# Side-chain swaps in a nanobody against a Roseobacteraceae protein

The target is the peptidase propeptide and YPEB domain-containing protein from Roseobacteraceae.

Target sequence, possibly a single domain: MYFRALAASAFIASPLLADASTRADELLKLIRDNGCQMTTAEADELLPKHNFTMDETRDIARAWAKAGLIEMNDFAGIKLSEKGCQGA

Starting nanobody, numbered sequentially: EVQLVESGGGLVKPGGSLRLSCAASGFIFSSGITAWFRQAPGKEREFVSAISSRGVTKYADSVKGRFTISRDNAKNSLYLQMNSLRAEDTAVYYCAADEVYLGPDYFDYWGQGTLVTVSS

Co-folded model of the target and the binder:
């Protein structure tokens, strides 16, 4: 415990030690598990349960849009493109 | 860099009309969400209208039927036609944009605003 306390416990190792791409992968899995889409109402429910803030989610989603991982979804929330949904 | 510049504000009498313009530069206009917000003196900024890159529109209840949002992708411009203006429409109007819609509180890019005064 104590000798591993480096970053420990606190979860921890935690997303804080990983860069944004690790958090992005976690969010991507969450949205894939939700059918490759997430409405704003679903986001309000699911993201806090997984310790995502809306600011963090926004930053990740913006990067995905530039990388072609987001399909246009007007005002209905996030919808992954075929590339984003299938992973490769 | 994305830049948004509003124009077309001014003084107008109740019942009058005014057309606001927002000139955009940057890549997101053709693929993103663009919107108008307003802030009256002493009040919180509020959503007015938004339009997606495919032309789907959204309006606050207080302006529905009176205001029309439109965009011209070839000119990188967003417009707000305001008809049947009322004193409560007096505010600074802001153009806003983002690459993806995550709700009205999360627009990344903002203009400096243009003042609309509706008064006798």
């Amino acid at each position: 415990m104590y000798f591993r306390a480096l970053a420990a416990s606190a979860f921890i190792a935690s997303p804080l030690l990983a860069d944004a791409s690790t958090r992005a992968d976690e969010l991507l899995k969450l949205i894939r598990d939700n059918g490759c889409q997430m409405t704003t109402a679903e986001a309000d429910e699911l993201l806090p349960k997984h310790n995502f803030t809306m600011d963090e989610t926004r930053d990740i989603a913006r990067a995905w849009a530039k990388a072609g991982l987001i399909e246009m979804n007007d005002f209905a929330g996030i919808k992954l493109s075929e590339k984003g949904c299938q992973g490769a | 860099e994305v830049q948004l510049v509003e124009s077309g504000g001014g003084l107008v009498k109740p019942g009058g009309s005014l057309r606001l313009s927002c000139a955009a530069s940057g890549f997101i206009f053709s693929s993103g969400i663009t919107a108008w917000f307003r802030q009256a003196p002493g009040k919180e900024r509020e959503f007015v209208s938004a339009i997606s890159s495919r032309g789907v529109t959204k309006y606050a209840d207080s302006v529905k039927g009176r205001f029309t949002i439109s965009r011209d992708n070839a000119k990188n411009s967003l417009y707000l036609q305001m008809n049947s203006l009322r004193a409560e429409d007096t505010a600074v109007y802001y153009c806003a944009a983002d690459e993806v819609y995550l709700g009205p509180d999360y627009f990344d890019y903002w203009g400096q605003g243009t003042l609309v005064t509706v008064s006798s």

All structures and outcomes here are computed predictions, plausible but untested by experiment.

## 1. Asp98Asn and Asp108Tyr

Together, Asp98Asn and Asp108Tyr in CDR3 improve predicted binding, making this mutant the running best. Position 108 trades salt bridges with the target's helical Arg58 and Arg62 for packing against Arg58, which may suit an aromatic ring. Position 98 stays largely unengaged, while binder Ile28 reaches target Ala65. Neither swap can be credited alone.

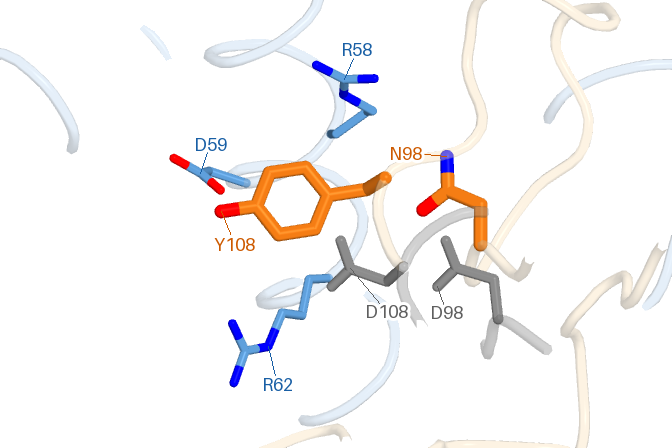
Asp98Asn and Asp108Tyr near target Arg58, Asp59 and Arg62, with old side chains gray, new ones orange and target residues blue. Dashes in these pictures mark polar contacts in a single prediction; some don't hold up in repeat predictions, and the text doesn't count them.

## 2. Val100Glu

Predicted affinity falls with Val100Glu in CDR3, so valine stays. Valine rests against target Ala61, Ile70 and Ile78, whereas glutamate keeps only Ile70. This nonpolar patch probably accommodates a charge poorly.

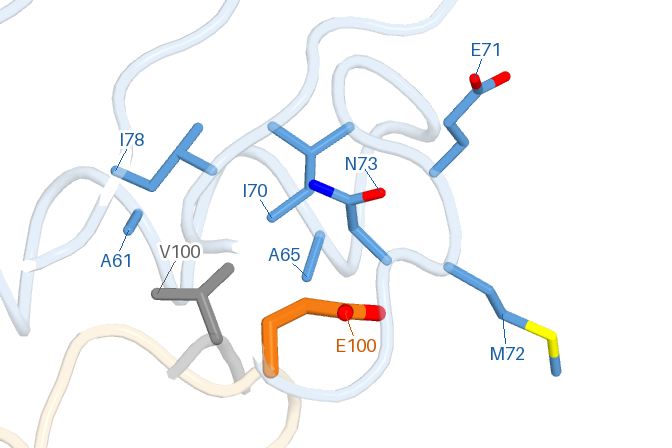
Val100Glu with target Ala61, Ile70 and Ile78.

## 3. Tyr108His and Tyr109Gln

The CDR3 swaps Tyr108His and Tyr109Gln leave predicted binding essentially unchanged and are not adopted. His108 still lies against target Arg58 and adds a hydrogen bond to it, while Gln109 loses the tyrosine's hydrogen bond to target Arg62. Gain and loss may cancel.

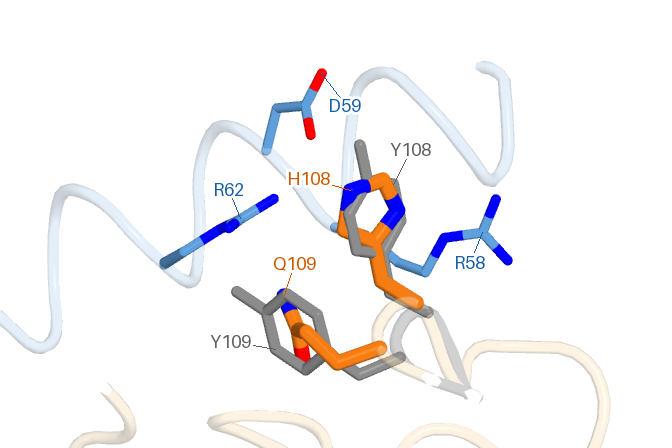
Tyr108His and Tyr109Gln beside target Arg58 and Arg62.

## 4. Ile33Trp and Glu99Tyr

Combining Ile33Trp in CDR1 with Glu99Tyr in CDR3 is predicted to diminish binding sharply, and both are dropped. Ile33 had touched target Asp74 and Phe75, and Glu99 target Arg62 and Ala65. The mutant cannot be placed reliably on the target, so crowding by the larger rings is only a conjecture.

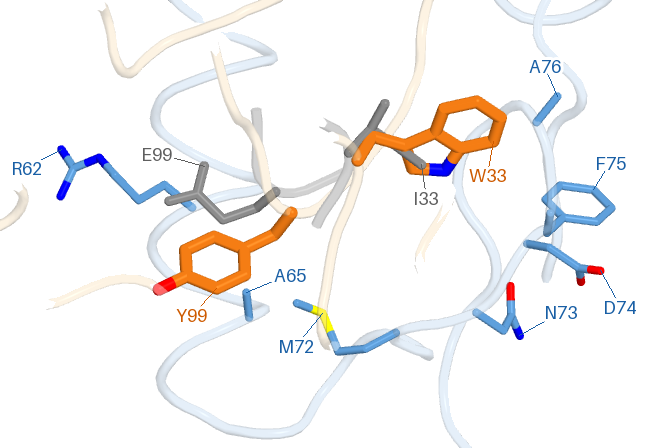
Ile33Trp and Glu99Tyr with target Arg62, Ala65, Asp74 and Phe75.

## 5. Ser53Arg and Leu102Ile

With Ser53Arg in CDR2 and Leu102Ile in CDR3, predicted affinity rises greatly, and both enter the running best. Arg53 lies against target Met72, which serine only grazed. Ile102 keeps leucine's contact with target Ile78, adds Thr57 and Ala61, and hydrogen-bonds through its backbone to Thr40. Branching nearer the backbone may fit this site better, although either swap could drive the gain.

Binder Asn98, Tyr106 and Tyr108 also gain packing on the target's Arg58 and Arg62 patch, while binder Ile28 and Ile33 shed contacts.

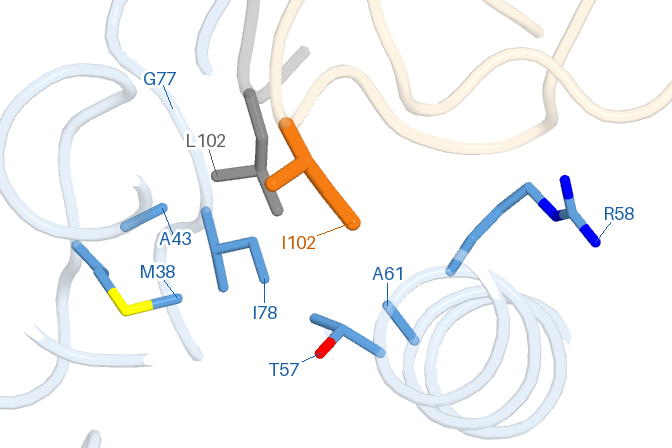
Leu102Ile among target Thr57, Ala61 and Ile78.

## 6. Tyr106Glu

Tyr106Glu in CDR3 strongly reduces predicted binding and is discarded. Tyrosine spans the target's helical Leu47, Met54, Thr57 and Arg58. Glutamate keeps Met54 and forms a salt bridge with Arg58, but approaches the target's negative Asp55. Lost packing and repulsion probably outweigh the new ion pair.

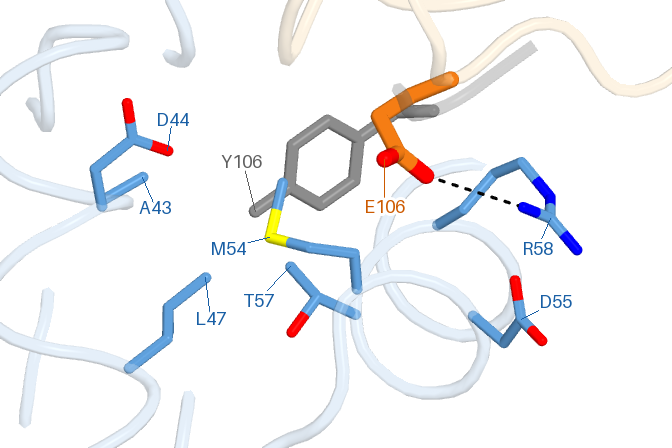
Tyr106Glu with target Leu47, Met54, Asp55 and Arg58.

## 7. Gly32Tyr

Gly32Tyr in CDR1 is predicted to boost binding and joins the running best. Neither residue touches the target consistently, so direct contact does not explain the gain. Binder Ile33 gains packing on target Phe75, and binder Tyr109 on target Arg62. Replacing a flexible glycine may help settle the loops.

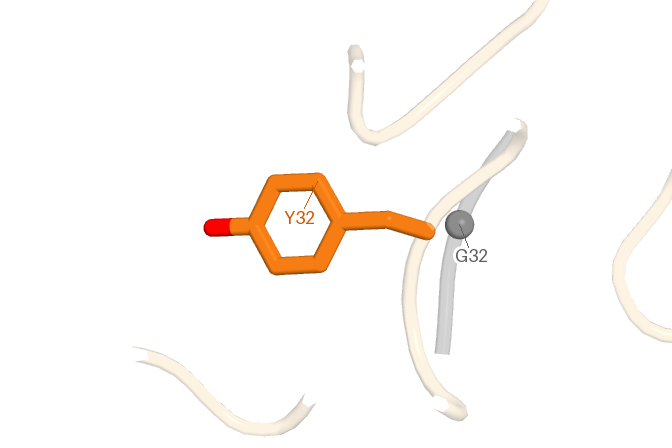
Gly32Tyr, with no target residue near enough to draw.

## 8. Arg54Trp and Ile102Leu

Predicted affinity falls steeply when Arg54Trp in CDR2 accompanies Ile102Leu in CDR3, and the running best stands. Arg54 had formed a salt bridge with target Asp74 and a hydrogen bond to the Met72 backbone, while Ile102 engaged target Thr40, Thr57 and Ile78. No dependable bound structure emerges for the mutant. The lost charge, the return to leucine or both could be responsible.

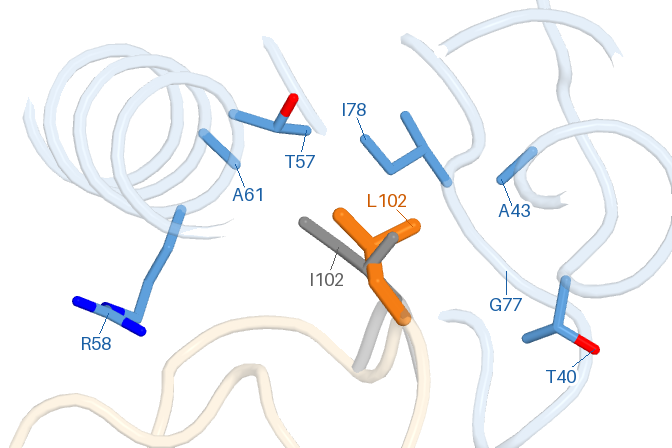
Ile102Leu near target Thr40, Thr57 and Ile78.

## 9. Phe107Ala and Tyr109Glu

The CDR3 pair Phe107Ala and Tyr109Glu greatly reduces predicted binding and is set aside. Ala107 meets target Arg58, which phenylalanine hardly reached, and Glu109 replaces tyrosine's hydrogen bond and packing on target Arg62 with a salt bridge. However, binder Asn98, Tyr106 and Tyr108 all lose packing against these arginines, suggesting that one or both removed rings support the loop's shape.

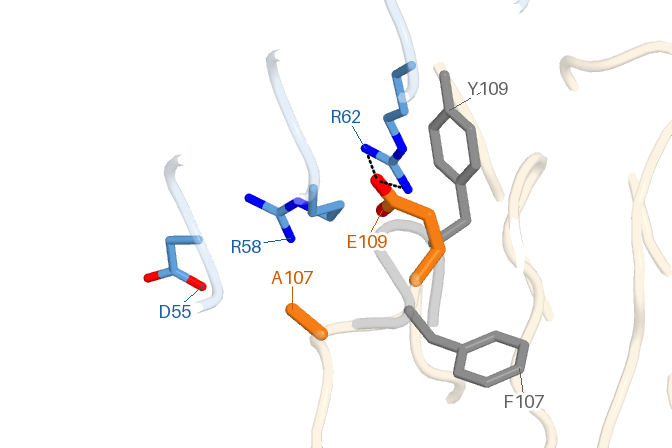
Phe107Ala and Tyr109Glu with target Asp55, Arg58 and Arg62.

## 10. Arg54Ile and Asp105Leu

Arg54Ile in CDR2 plus Asp105Leu in CDR3 is predicted to diminish binding substantially, so neither is kept. Ile54 only brushes target Met72 and Asp74, forfeiting arginine's hydrogen bond and salt bridge. Binder Val100 also loses target Ala61. Because Leu105 contacts target Met54 as aspartate did, position 54 is the likelier cause.

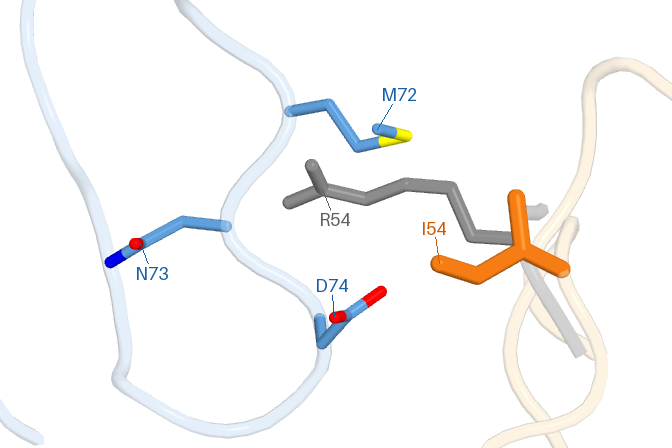
Arg54Ile beside target Met72, Asn73 and Asp74.

## 11. Ile102Val and Tyr108Leu

Predicted binding is much reduced by Ile102Val and Tyr108Leu in CDR3, leaving the running best as it was. The shorter Val102 retains the backbone hydrogen bond to target Thr40 and contact with Ile78, but misses Thr57. Leu108 still touches target Arg58 and Arg62, though without a flat ring to lay against them. Either difference may matter.

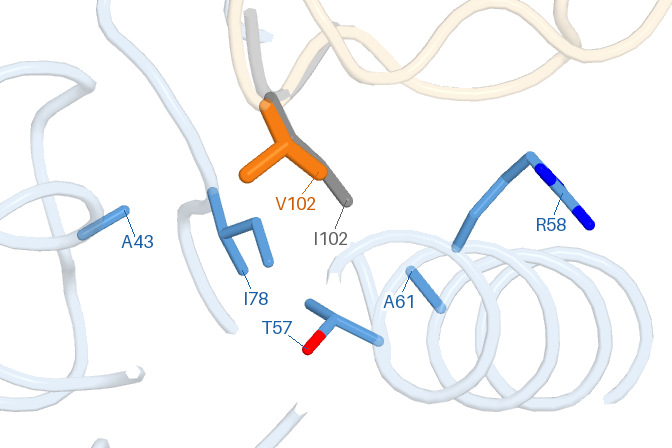
Ile102Val with target Thr57, Ala61 and Ile78.

## 12. Ile33Phe and Asp105Trp

The mutant carrying Ile33Phe in CDR1 and Asp105Trp in CDR3 has reduced predicted binding and is not retained. Phe33 keeps target Phe75 and adds Asp74, while Trp105, like aspartate, touches target Met54. These contacts do not account for the decline.

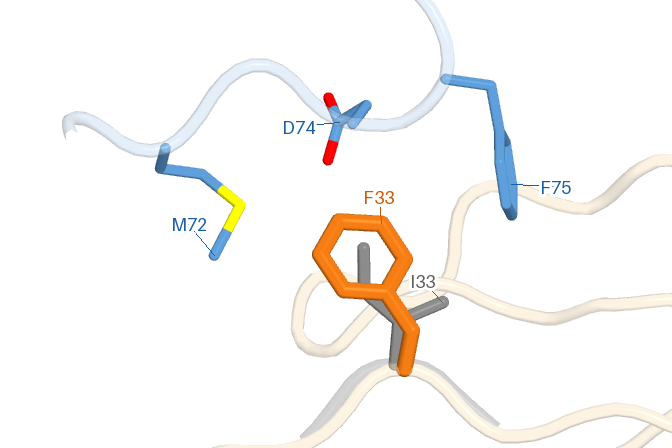
Ile33Phe near target Met72, Asp74 and Phe75.

## 13. Ala50Tyr and Ser52Tyr

After Ala50Tyr and Ser52Tyr in CDR2, predicted affinity falls sharply, so the original residues stay. Both small side chains had nestled against target Phe75, with Ser52 also hydrogen-bonding to target Asp74. The mutant's binding orientation is uncertain, but there is plausibly too little room here for both tyrosines.

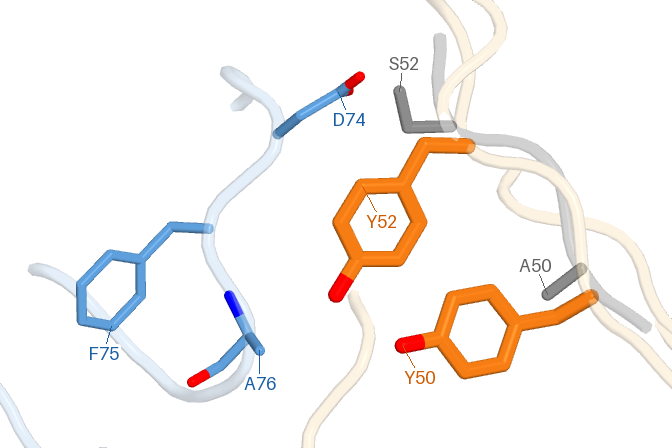
Ala50Tyr and Ser52Tyr beside target Asp74, Phe75 and Ala76.

## 14. Ile51Val and Phe107Glu

Pairing Ile51Val in CDR2 with Phe107Glu in CDR3 reduces predicted binding severely, and neither carries forward. Position 51 skims target Phe75 either way. Glu107 engages target Arg58 more than phenylalanine did and adds a backbone hydrogen bond to Arg62. Yet binder Val100 loses target Ile70, and binder Tyr106 loses Arg58. As in mutant 9, removing Phe107 may unsettle its neighbors.

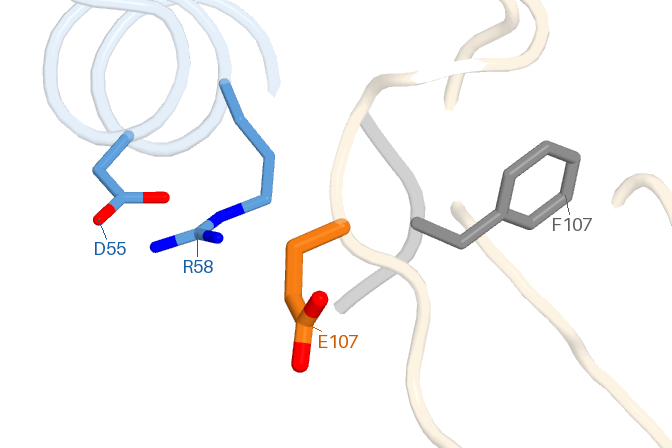
Phe107Glu with target Asp55 and Arg58.

## 15. Tyr106Trp and Tyr108Asp

Tyr106Trp and Tyr108Asp in CDR3 bring a large fall in predicted affinity, so both tyrosines remain. Trp106 keeps target Leu47, Met54 and Thr57 but loses Arg58. Asp108 forms salt bridges with target Arg58 and Arg62, where tyrosine had packed, but sits near the target's Asp59. Binder Glu99 meanwhile loses its own salt bridge to Arg62. Repulsion and competition for that arginine may contribute.

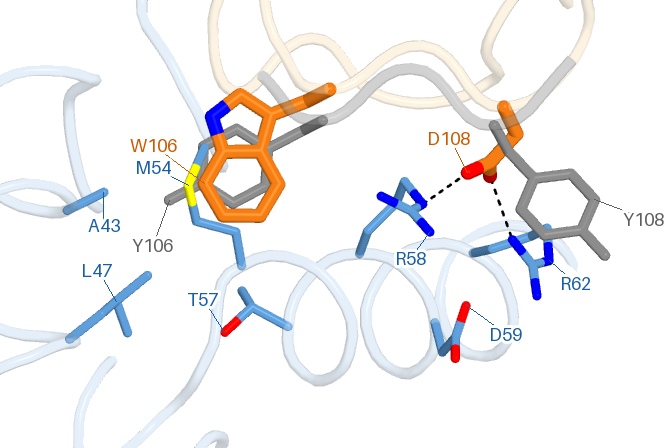
Tyr106Trp and Tyr108Asp with target Met54, Arg58, Asp59 and Arg62.

## 16. Ile102Arg

Ile102Arg in CDR3 is predicted to diminish binding greatly and is dropped. Isoleucine had fitted against target Thr57 and Ile78, whereas the arginine mutant yields no trustworthy complex. A long, charged side chain probably suits this largely nonpolar site poorly.

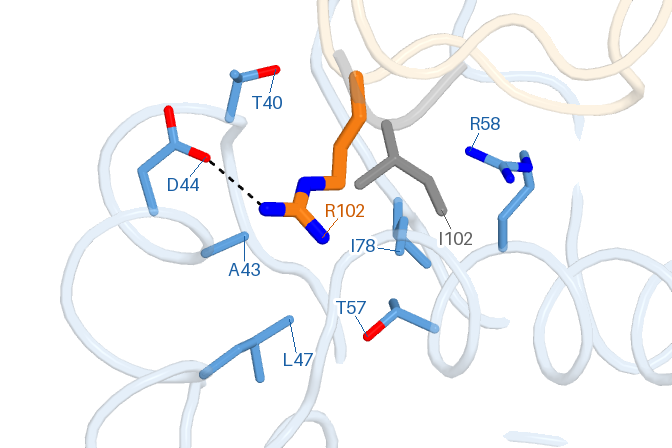
Ile102Arg among target Thr40, Thr57 and Ile78.

## 17. Tyr101Phe and Ile102Leu

With Tyr101Phe and Ile102Leu in CDR3, predicted binding is strongly reduced, and the running best holds. Phe101 keeps target Phe75 and adds Thr40 packing and a backbone-to-backbone hydrogen bond with Gly77. Leu102 touches target Gly77 and Ile78 but loses Thr57 and the Thr40 hydrogen bond. Binder Ile33, Asn98 and Tyr109 also lose packing. Together with mutants 5 and 8, this suggests a preference for isoleucine over leucine, though no mutant isolates that swap.

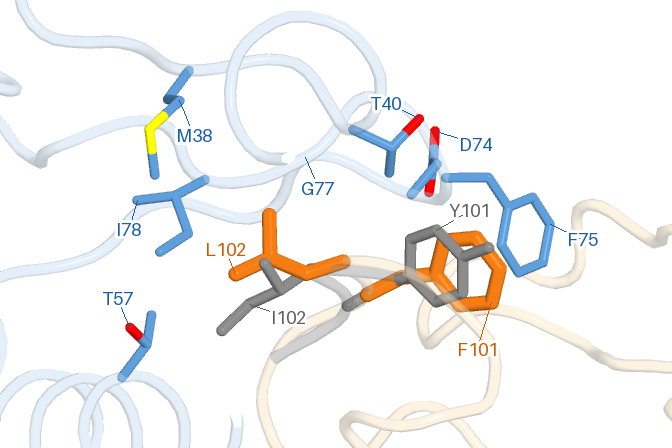
Tyr101Phe and Ile102Leu with target Thr40, Phe75, Gly77 and Ile78.

## The best design and what the target favors

Mutant 7 is the overall best, carrying Gly32Tyr, Ser53Arg, Asp98Asn, Leu102Ile and Asp108Tyr. Its predicted binding is greatly improved over the start, and its interface is modelled with confidence.

Final sequence: EVQLVESGGGLVKPGGSLRLSCAASGFIFSSYITAWFRQAPGKEREFVSAISRRGVTKYADSVKGRFTISRDNAKNSLYLQMNSLRAEDTAVYYCAANEVYIGPDYFYYWGQGTLVTVSS

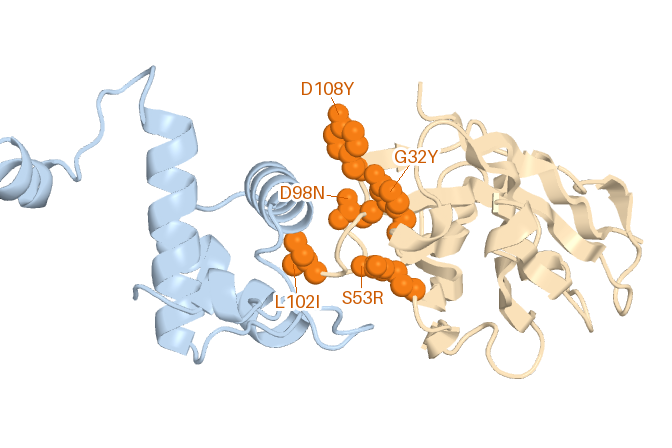
The whole final complex, with the target pale blue, the binder pale orange and side chains that differ from the start as orange spheres.

At the target's Met72 to Phi75 loop, the predictions favor small residues at binder positions 50 and 52, and an arginine at 54 to pair with target Asp74. Binder Ile33, Val56 and Tyr101 surround target Phe75, while binder Arg53 covers target Met72.

In CDR3, they favor branched nonpolar side chains, with Val100 on target Ala61 and Ile70, and Ile102 on target Thr57 and Ile78. Binder Tyr106 and Tyr108 spread their rings over the helical surface around target Arg58, and binder Glu99 and Tyr109 engage target Arg62. Binder Tyr32, and possibly Phe107, appear to help indirectly.

The predictions disfavor charge at binder positions 100 and 102 and glutamate at 106. Paired swaps also argue, less directly, against bulky rings at 33, 50 and 52 and acids at 107 through 109. Although the target's arginines offer salt bridges, Asp55 and Asp59 lie beside them, and modelled binding is better when aromatic packing there is preserved.